Student: The target is ribosomal RNA large subunit methyltransferase H from Eubacteriales: MNIICISPLKKLDSPYAEAVREYEKRLGRYCKIKLFSTKSAPPWSPAAEILTITSGLAGAPMLSSEEFAARLAQYGLNGQTRLHFILADGPAVSENCLSLSHAQLSQPLLTVLLYEQIYRAFRIIHRHSYHK

The starting nanobody, numbered sequentially, is: QVQLVETGGGSVQAGDSLTLSCAASERIFRLQAIGWYRQVPGKEREPVAALFIASGVKNYADSVEGRFTISRDNAKNTMYLRMSSLKPEDTAVYYCAANLRYPDGTVVPYWGQGTQVTVSS

Modelled complex:
């Protein structure tokens, strides 16, 4: 699975950049994942699933770690090989928008939280496959 | 069934501006993204610009950053690519594309037929 994360930030500063790089390293055994700014990102693939990530948005769906893992697993079962996470800069609501927190988070912290949740999701999926 | 129709192509001089339009044949719901691709004869179709609908985020290929602008008019069901400071290397057939997600979880791309843009030096 190829995962592209698109951030409104030009650059992610320390210590957040270091945290993201650590998660990218750990995620390398599960997927290909990379963070881009809006300026440096390749344009999307029309076949990619797109998920908008926000925080502090009333009415936006929130998922448990298990529910998020199940969604990622379902993309794999549906033959989705490409996934785009769009880190929203401001309120957004759509059928594929998820909030990661009731509290509003800064973009650097939202980015790290997204990476943690992706990593946790693959760990859950991998553990489920072993138990079968 | 959704059809995309590009208009606004043509021949211009280097340094000129041109705006491409992409009209959908019917109202698009479940739209996730719109974008523009281009193809030079003998080469693969390459991405140019994208607009992600829920976030409003736009991204561009490095070669067009700062010169091209993607936009959408929801009321007219029409998407645009404004191209400024055109160069001969921008000569290509330009395609609009849309990405729709259906309730069964499938993602379906829709493509226009293409419009020629020619930039003379």

Tutor: All the structures and binding outcomes we discuss are computed predictions, not measurements.

Student: True or false: the F52->I/V107->T candidate and the starting nanobody are predicted to bind about equally.

Tutor: False; it is predicted to bind worse, and cannot be placed reliably on the target. The binder's F52, in CDR2, had nestled among target I6, W44, I50 and I86, while its V107, in CDR3, lay against target A47, E49 and Q80. Losing an aromatic ring or making a greasy contact polar could each hurt. The start remains the parent sequence.

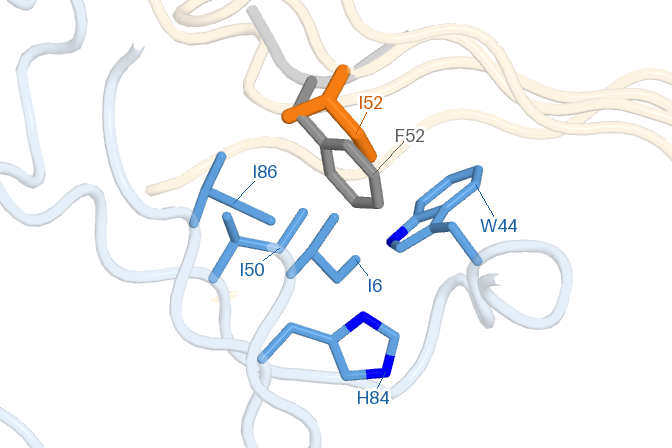
F52->I beside target I6, W44, I50, H84 and I86, with the old side chain gray, the new one orange and target residues blue. Here and below, any dashes link polar atoms that lie close in one sampled model; the description keeps to bonds found in a majority of the models.

Student: Does V57->M make a better or a worse binder in the model?

Tutor: A better one. In CDR2, valine touches target T38 and I86; methionine keeps both and reaches P8, probably thanks to its longer, flexible chain. Binder Q32 also gains a hydrogen bond to the target's I50 backbone. This becomes the parent sequence.

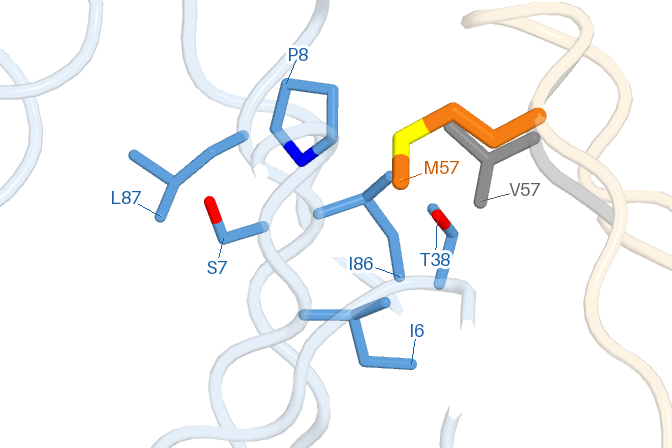
V57->M with target P8, T38 and I86.

Student: How does M57->Y affect the computed favourability of binding?

Tutor: It goes down. Tyrosine touches target I6 and T38 and hydrogen-bonds to the T38 backbone, but gives up P8 and I86. Binder F52 also loses target I6, so the rigid ring may disturb its neighbours. M57 stays.

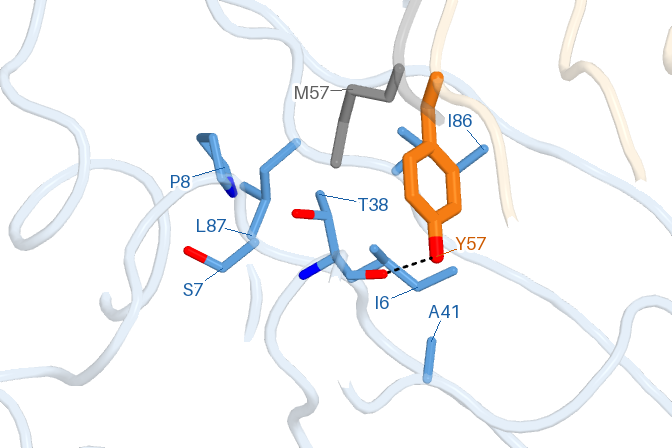
M57->Y with target I6, P8, T38 and I86.

Student: Does R30->N/M57->V sacrifice predicted binding strength?

Tutor: Yes, heavily, and no dependable complex emerges. Position 57 reverts to the less favoured valine, but the starting design docked with that. This casts suspicion on R30->N in CDR1, or on the pairing, although R30 has no consistent target contact in the parent sequence. Both are dropped.

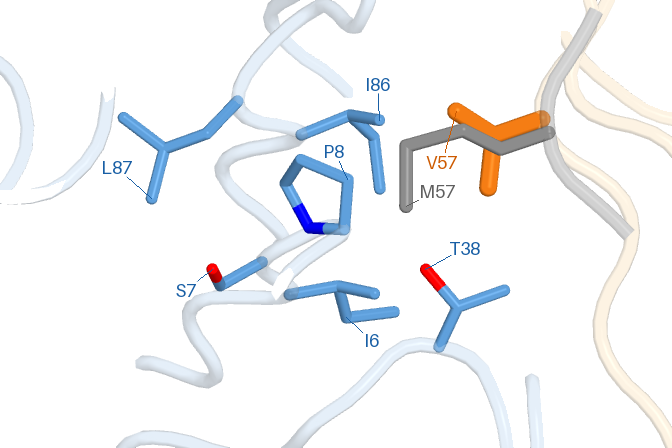
M57->V with target P8, T38 and I86.

Student: Is F29->N/S55->A a predicted upgrade or downgrade?

Tutor: An upgrade, and both carry forward. Position 29, in CDR1, has no lasting target contact either way, and position 55, in CDR2, touches target A88 as before. Next door, binder A54 gains a backbone-to-backbone hydrogen bond with target V93 and contact with N96, though binder E65 loses target K39. CDR2 may settle better, but neither mutation can be credited alone.

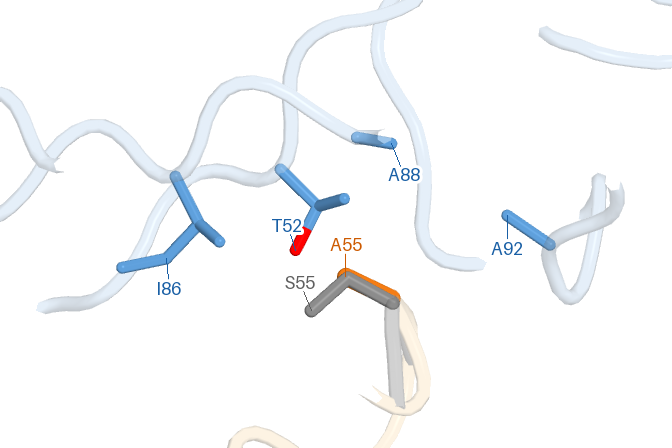
S55->A with target T52, I86, A88 and A92.

Student: True or false: M57->I/D104->G leaves predicted binding about equal.

Tutor: False; it is worse. Isoleucine trades methionine's contacts with target P8 and I86 for T38 alone, although binder A55 picks up I86. Position 104, in CDR3, only grazes target N78 either way, so I suspect position 57. Neither is kept.

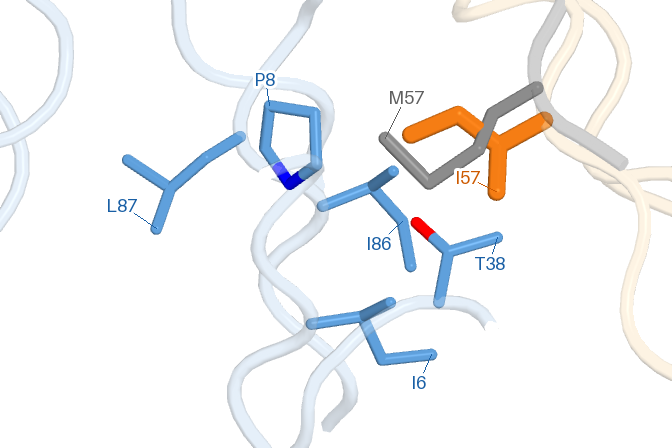
M57->I with target P8, T38 and I86.

Student: Would you expect a better or a worse binder from V108->Y?

Tutor: Neither; the prediction stays comparable. Both side chains at this CDR3 position merely skim target P46, so the ring seems to find little to hold. Binder N99 gains contact with target I50, but the parent sequence stands.

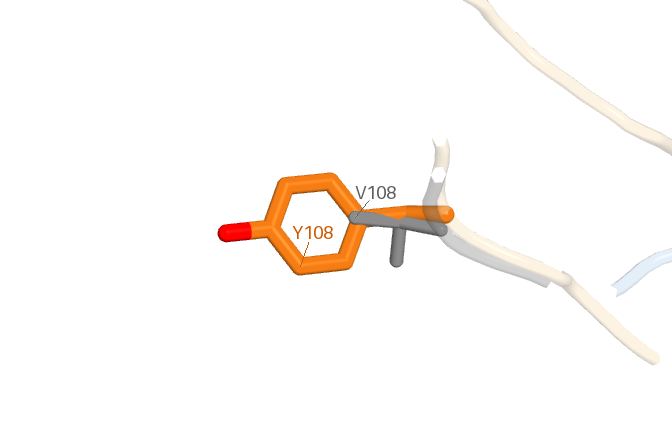
V108->Y, with no target residue close enough to be drawn.

Student: What does I34->V/F52->Y/N59->W do to the computed favourability of binding?

Tutor: It goes up, giving a new parent sequence. Y52 keeps the ring's contacts with target I6, W44, I50 and I86, and its hydroxyl can now hydrogen-bond to H84. Also in CDR2, W59 exchanges asparagine's contact with target P42 for P43 and a hydrogen bond to the A41 backbone; aromatic rings often sit well against proline. Position 34, in CDR1, still only brushes target W44. The aromatics look the likelier contributors, though their shares are unresolved.

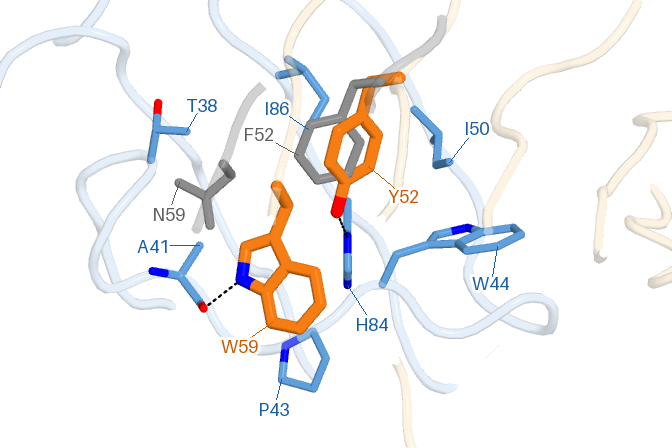
F52->Y/N59->W with target A41, P43, W44, I50, H84 and I86.

Student: Is predicted strength sacrificed with L31->T/A50->I/T106->H?

Tutor: Yes, so none is kept. Binder I50 adds target P43 to alanine's W44 contact, H106 newly reaches target N78, and position 31 stays marginal to target N96. But binder Y37 and A97 stop packing against W44, and binder N99 loses its hydrogen bond to the target's P46 backbone. Isoleucine may crowd the space around that tryptophan.

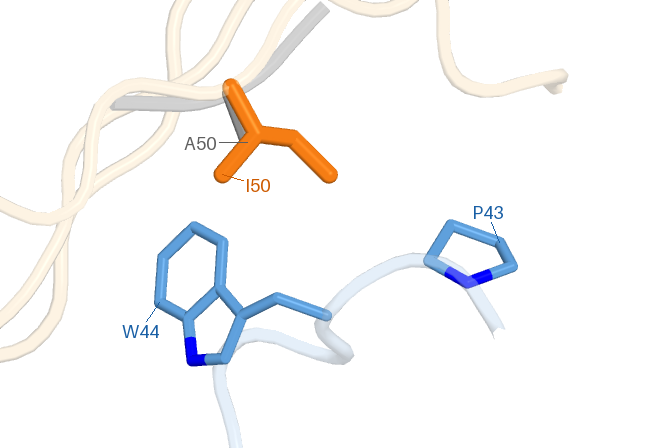
A50->I with target P43 and W44.

Student: In the model, is R30->N/M57->V/W59->N an upgrade or a downgrade?

Tutor: A large downgrade. N59 only skirts the target's stretch around A41 to W44, losing tryptophan's hydrogen bond and P43 contact. V57 holds target T38 and I86 but loses I6. Position 30 hardly meets target N96 before or after. Thinning two CDR2 contacts plausibly hurts, though R30->N may contribute. The parent sequence stays.

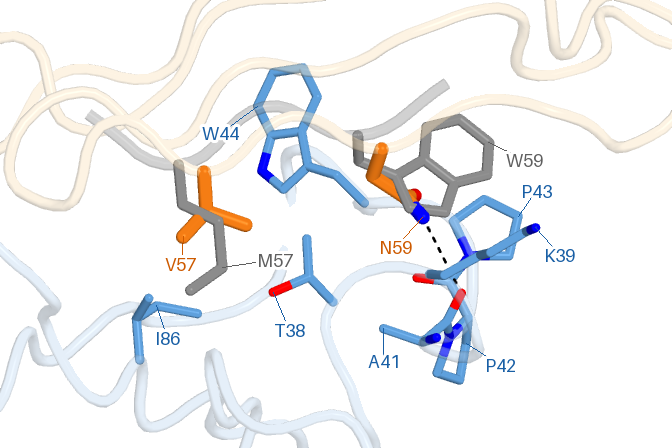
W59->N/M57->V with target T38, A41, P43 and I86.

Student: True or false: the V107->F candidate and the parent sequence are expected to bind about equally.

Tutor: True. Phenylalanine adds target A48 to valine's E49 contact. Binder R27 gains a salt bridge to target E95, and binder R101 a hydrogen bond to the target's I50 backbone, while binder Q32 swaps its bonds with target E49 and I50 for one with N96. The changes seem to cancel, and valine stays.

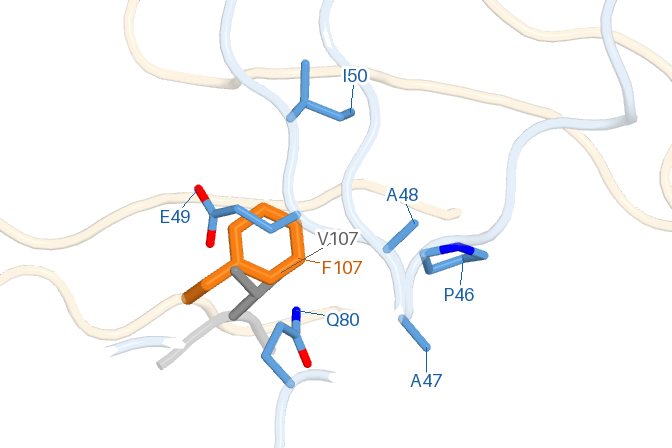
V107->F with target A47, A48 and E49.

Student: Is the binder predicted to be better or worse with G35->R/T106->D?

Tutor: Far worse, with no reliable docking, so both are discarded. Binder G35 lies at the fringe of target W44, and binder T106 has no regular partner. A long, charged arginine probably fits poorly so near the tryptophan, though the aspartate cannot be cleared.

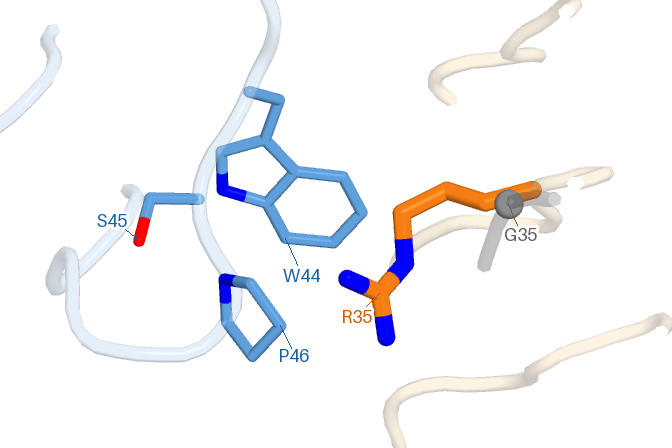
G35->R with target W44, S45 and P46.

Student: How does computed favourability respond to A33->Y/V107->L?

Tutor: It falls steeply. In CDR1, Y33 adds target I50 to alanine's W44 contact, while L107 touches target E49 as valine did. Binder Y37 no longer packs against W44, and binder Q32 again shifts its hydrogen bonds to target N96. Since that shift was tolerated with V107->F, crowding of W44 is my stronger suspicion. Neither carries forward.

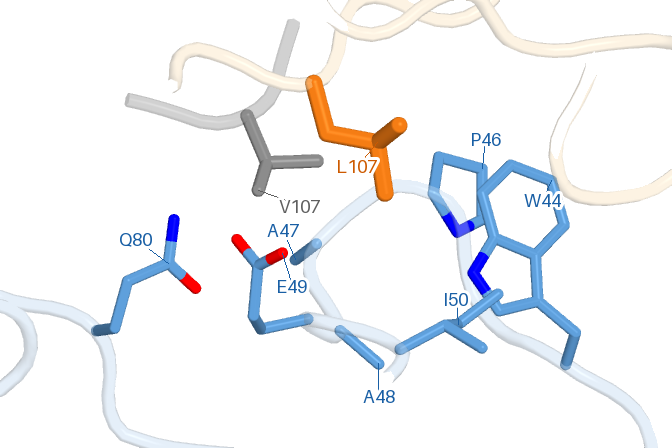
V107->L with target W44, A48, E49 and I50.

Student: Does K58->T/V107->L cost predicted binding strength?

Tutor: No, it improves, and this becomes the parent sequence. L107 covers target A48 as well as E49, while position 58, in CDR2, remains peripheral to target T38. Binder R27 and the R30 backbone engage target E95, and binder N29 meets target V93. Binder R101 is also no longer close to the like-charged target R71. The credit cannot be divided, but leucine's presence here points to A33->Y as the previous candidate's problem.

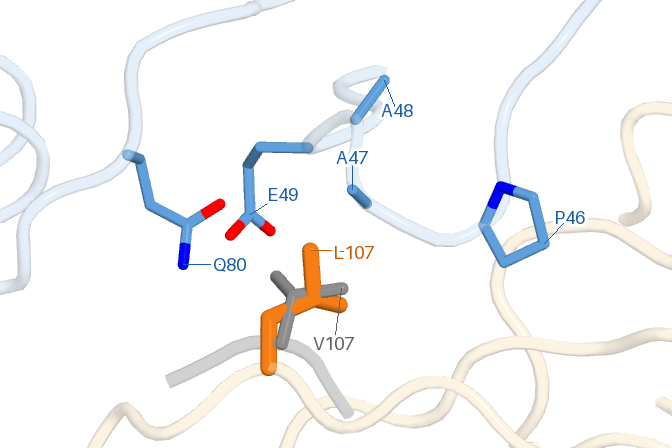
V107->L with target A47, A48 and E49.

Student: Is M57->I alone a predicted upgrade or downgrade?

Tutor: A downgrade. Methionine spans target I6, P8, T38 and I86, whereas isoleucine retains only T38. The binder's R30 backbone also loses its bond to target E95. Both side chains are hydrophobic and similar in size, so shape probably decides: isoleucine branches early and reaches less far. M57 stays.

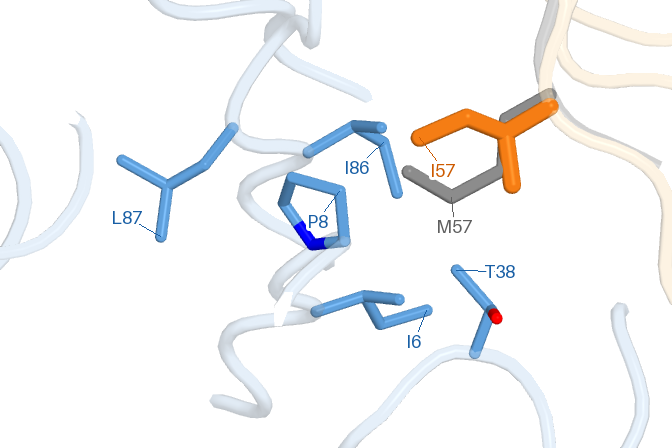
M57->I with target I6, P8, T38 and I86.

Student: True or false: M57->I/L100->K is predicted to match the parent sequence.

Tutor: False; it is worse, and is set aside. I57 again holds only target T38, and binder R27 and R30 both let go of target E95. Position 100, in CDR3, has no stable target contact with either residue. M57->I hurts by itself, so this says little about lysine.

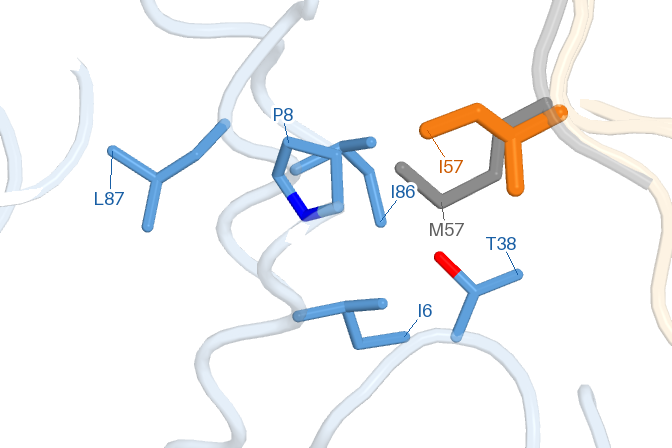
M57->I with target I6, P8, T38 and I86.

Student: Does V34->Q/G35->E give a better or a worse predicted binder?

Tutor: A far worse one, with no trustworthy placement on the target. Both original residues sit at the edge of target W44. Larger polar side chains could disrupt its surroundings or the nanobody's own fold, but there are no reliable new contacts to tell us.

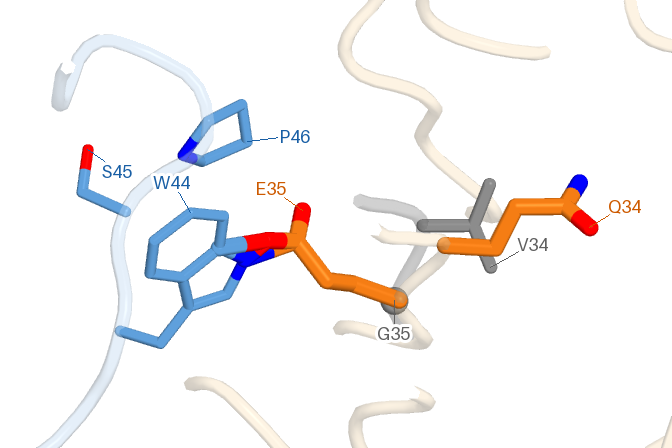
V34->Q/G35->E with target W44, S45 and P46.

Student: Which sequence is best overall?

Tutor: The one carrying F29->N/I34->V/F52->Y/S55->A/V57->M/K58->T/N59->W/V107->L, with a confidently modelled interface and far better predicted binding than the start: QVQLVETGGGSVQAGDSLTLSCAASERINRLQAVGWYRQVPGKEREPVAALYIAAGMTWYADSVEGRFTISRDNAKNTMYLRMSSLKPEDTAVYYCAANLRYPDGTLVPYWGQGTQVTVSS

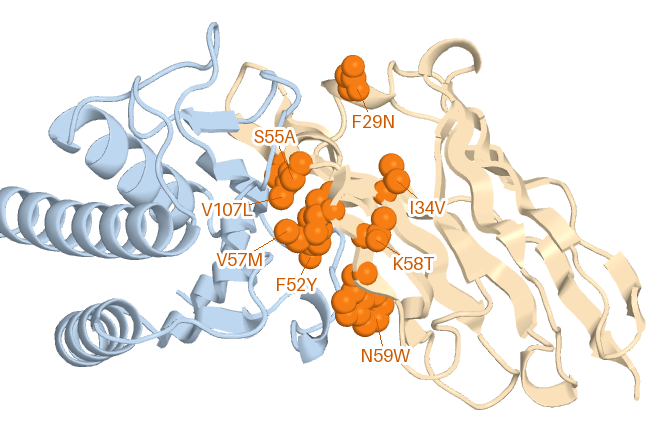
The whole final complex, with the target pale blue, the binder pale orange and side chains that differ from the start as orange spheres.

Student: What does this target want from a binder?

Tutor: The predictions favor room for target W44, lined by the binder's small A33, A50 and A97, with G35 nearby. Binder Y37 and N99 hydrogen-bond to that target loop's backbone and, with P109 and W111, surround its P46.

In CDR2, they favor an aromatic at 52, with tyrosine also reaching target H84, and flexible methionine at 57 across target I6, P8, T38 and I86. The best design adds W59 against target P43, hydrophobic L107 beside target A48 and E49, and salt bridges from binder R27, E65 and R101 to target E95, K39 and E49 respectively.

They argue against valine, isoleucine or tyrosine at 57. Less certainly, because these mutations came with others, they disfavor asparagine at 30, bulk at 33 or 50, and charge at 35. An added contact appears to be a poor bargain when it disturbs the fit around target W44.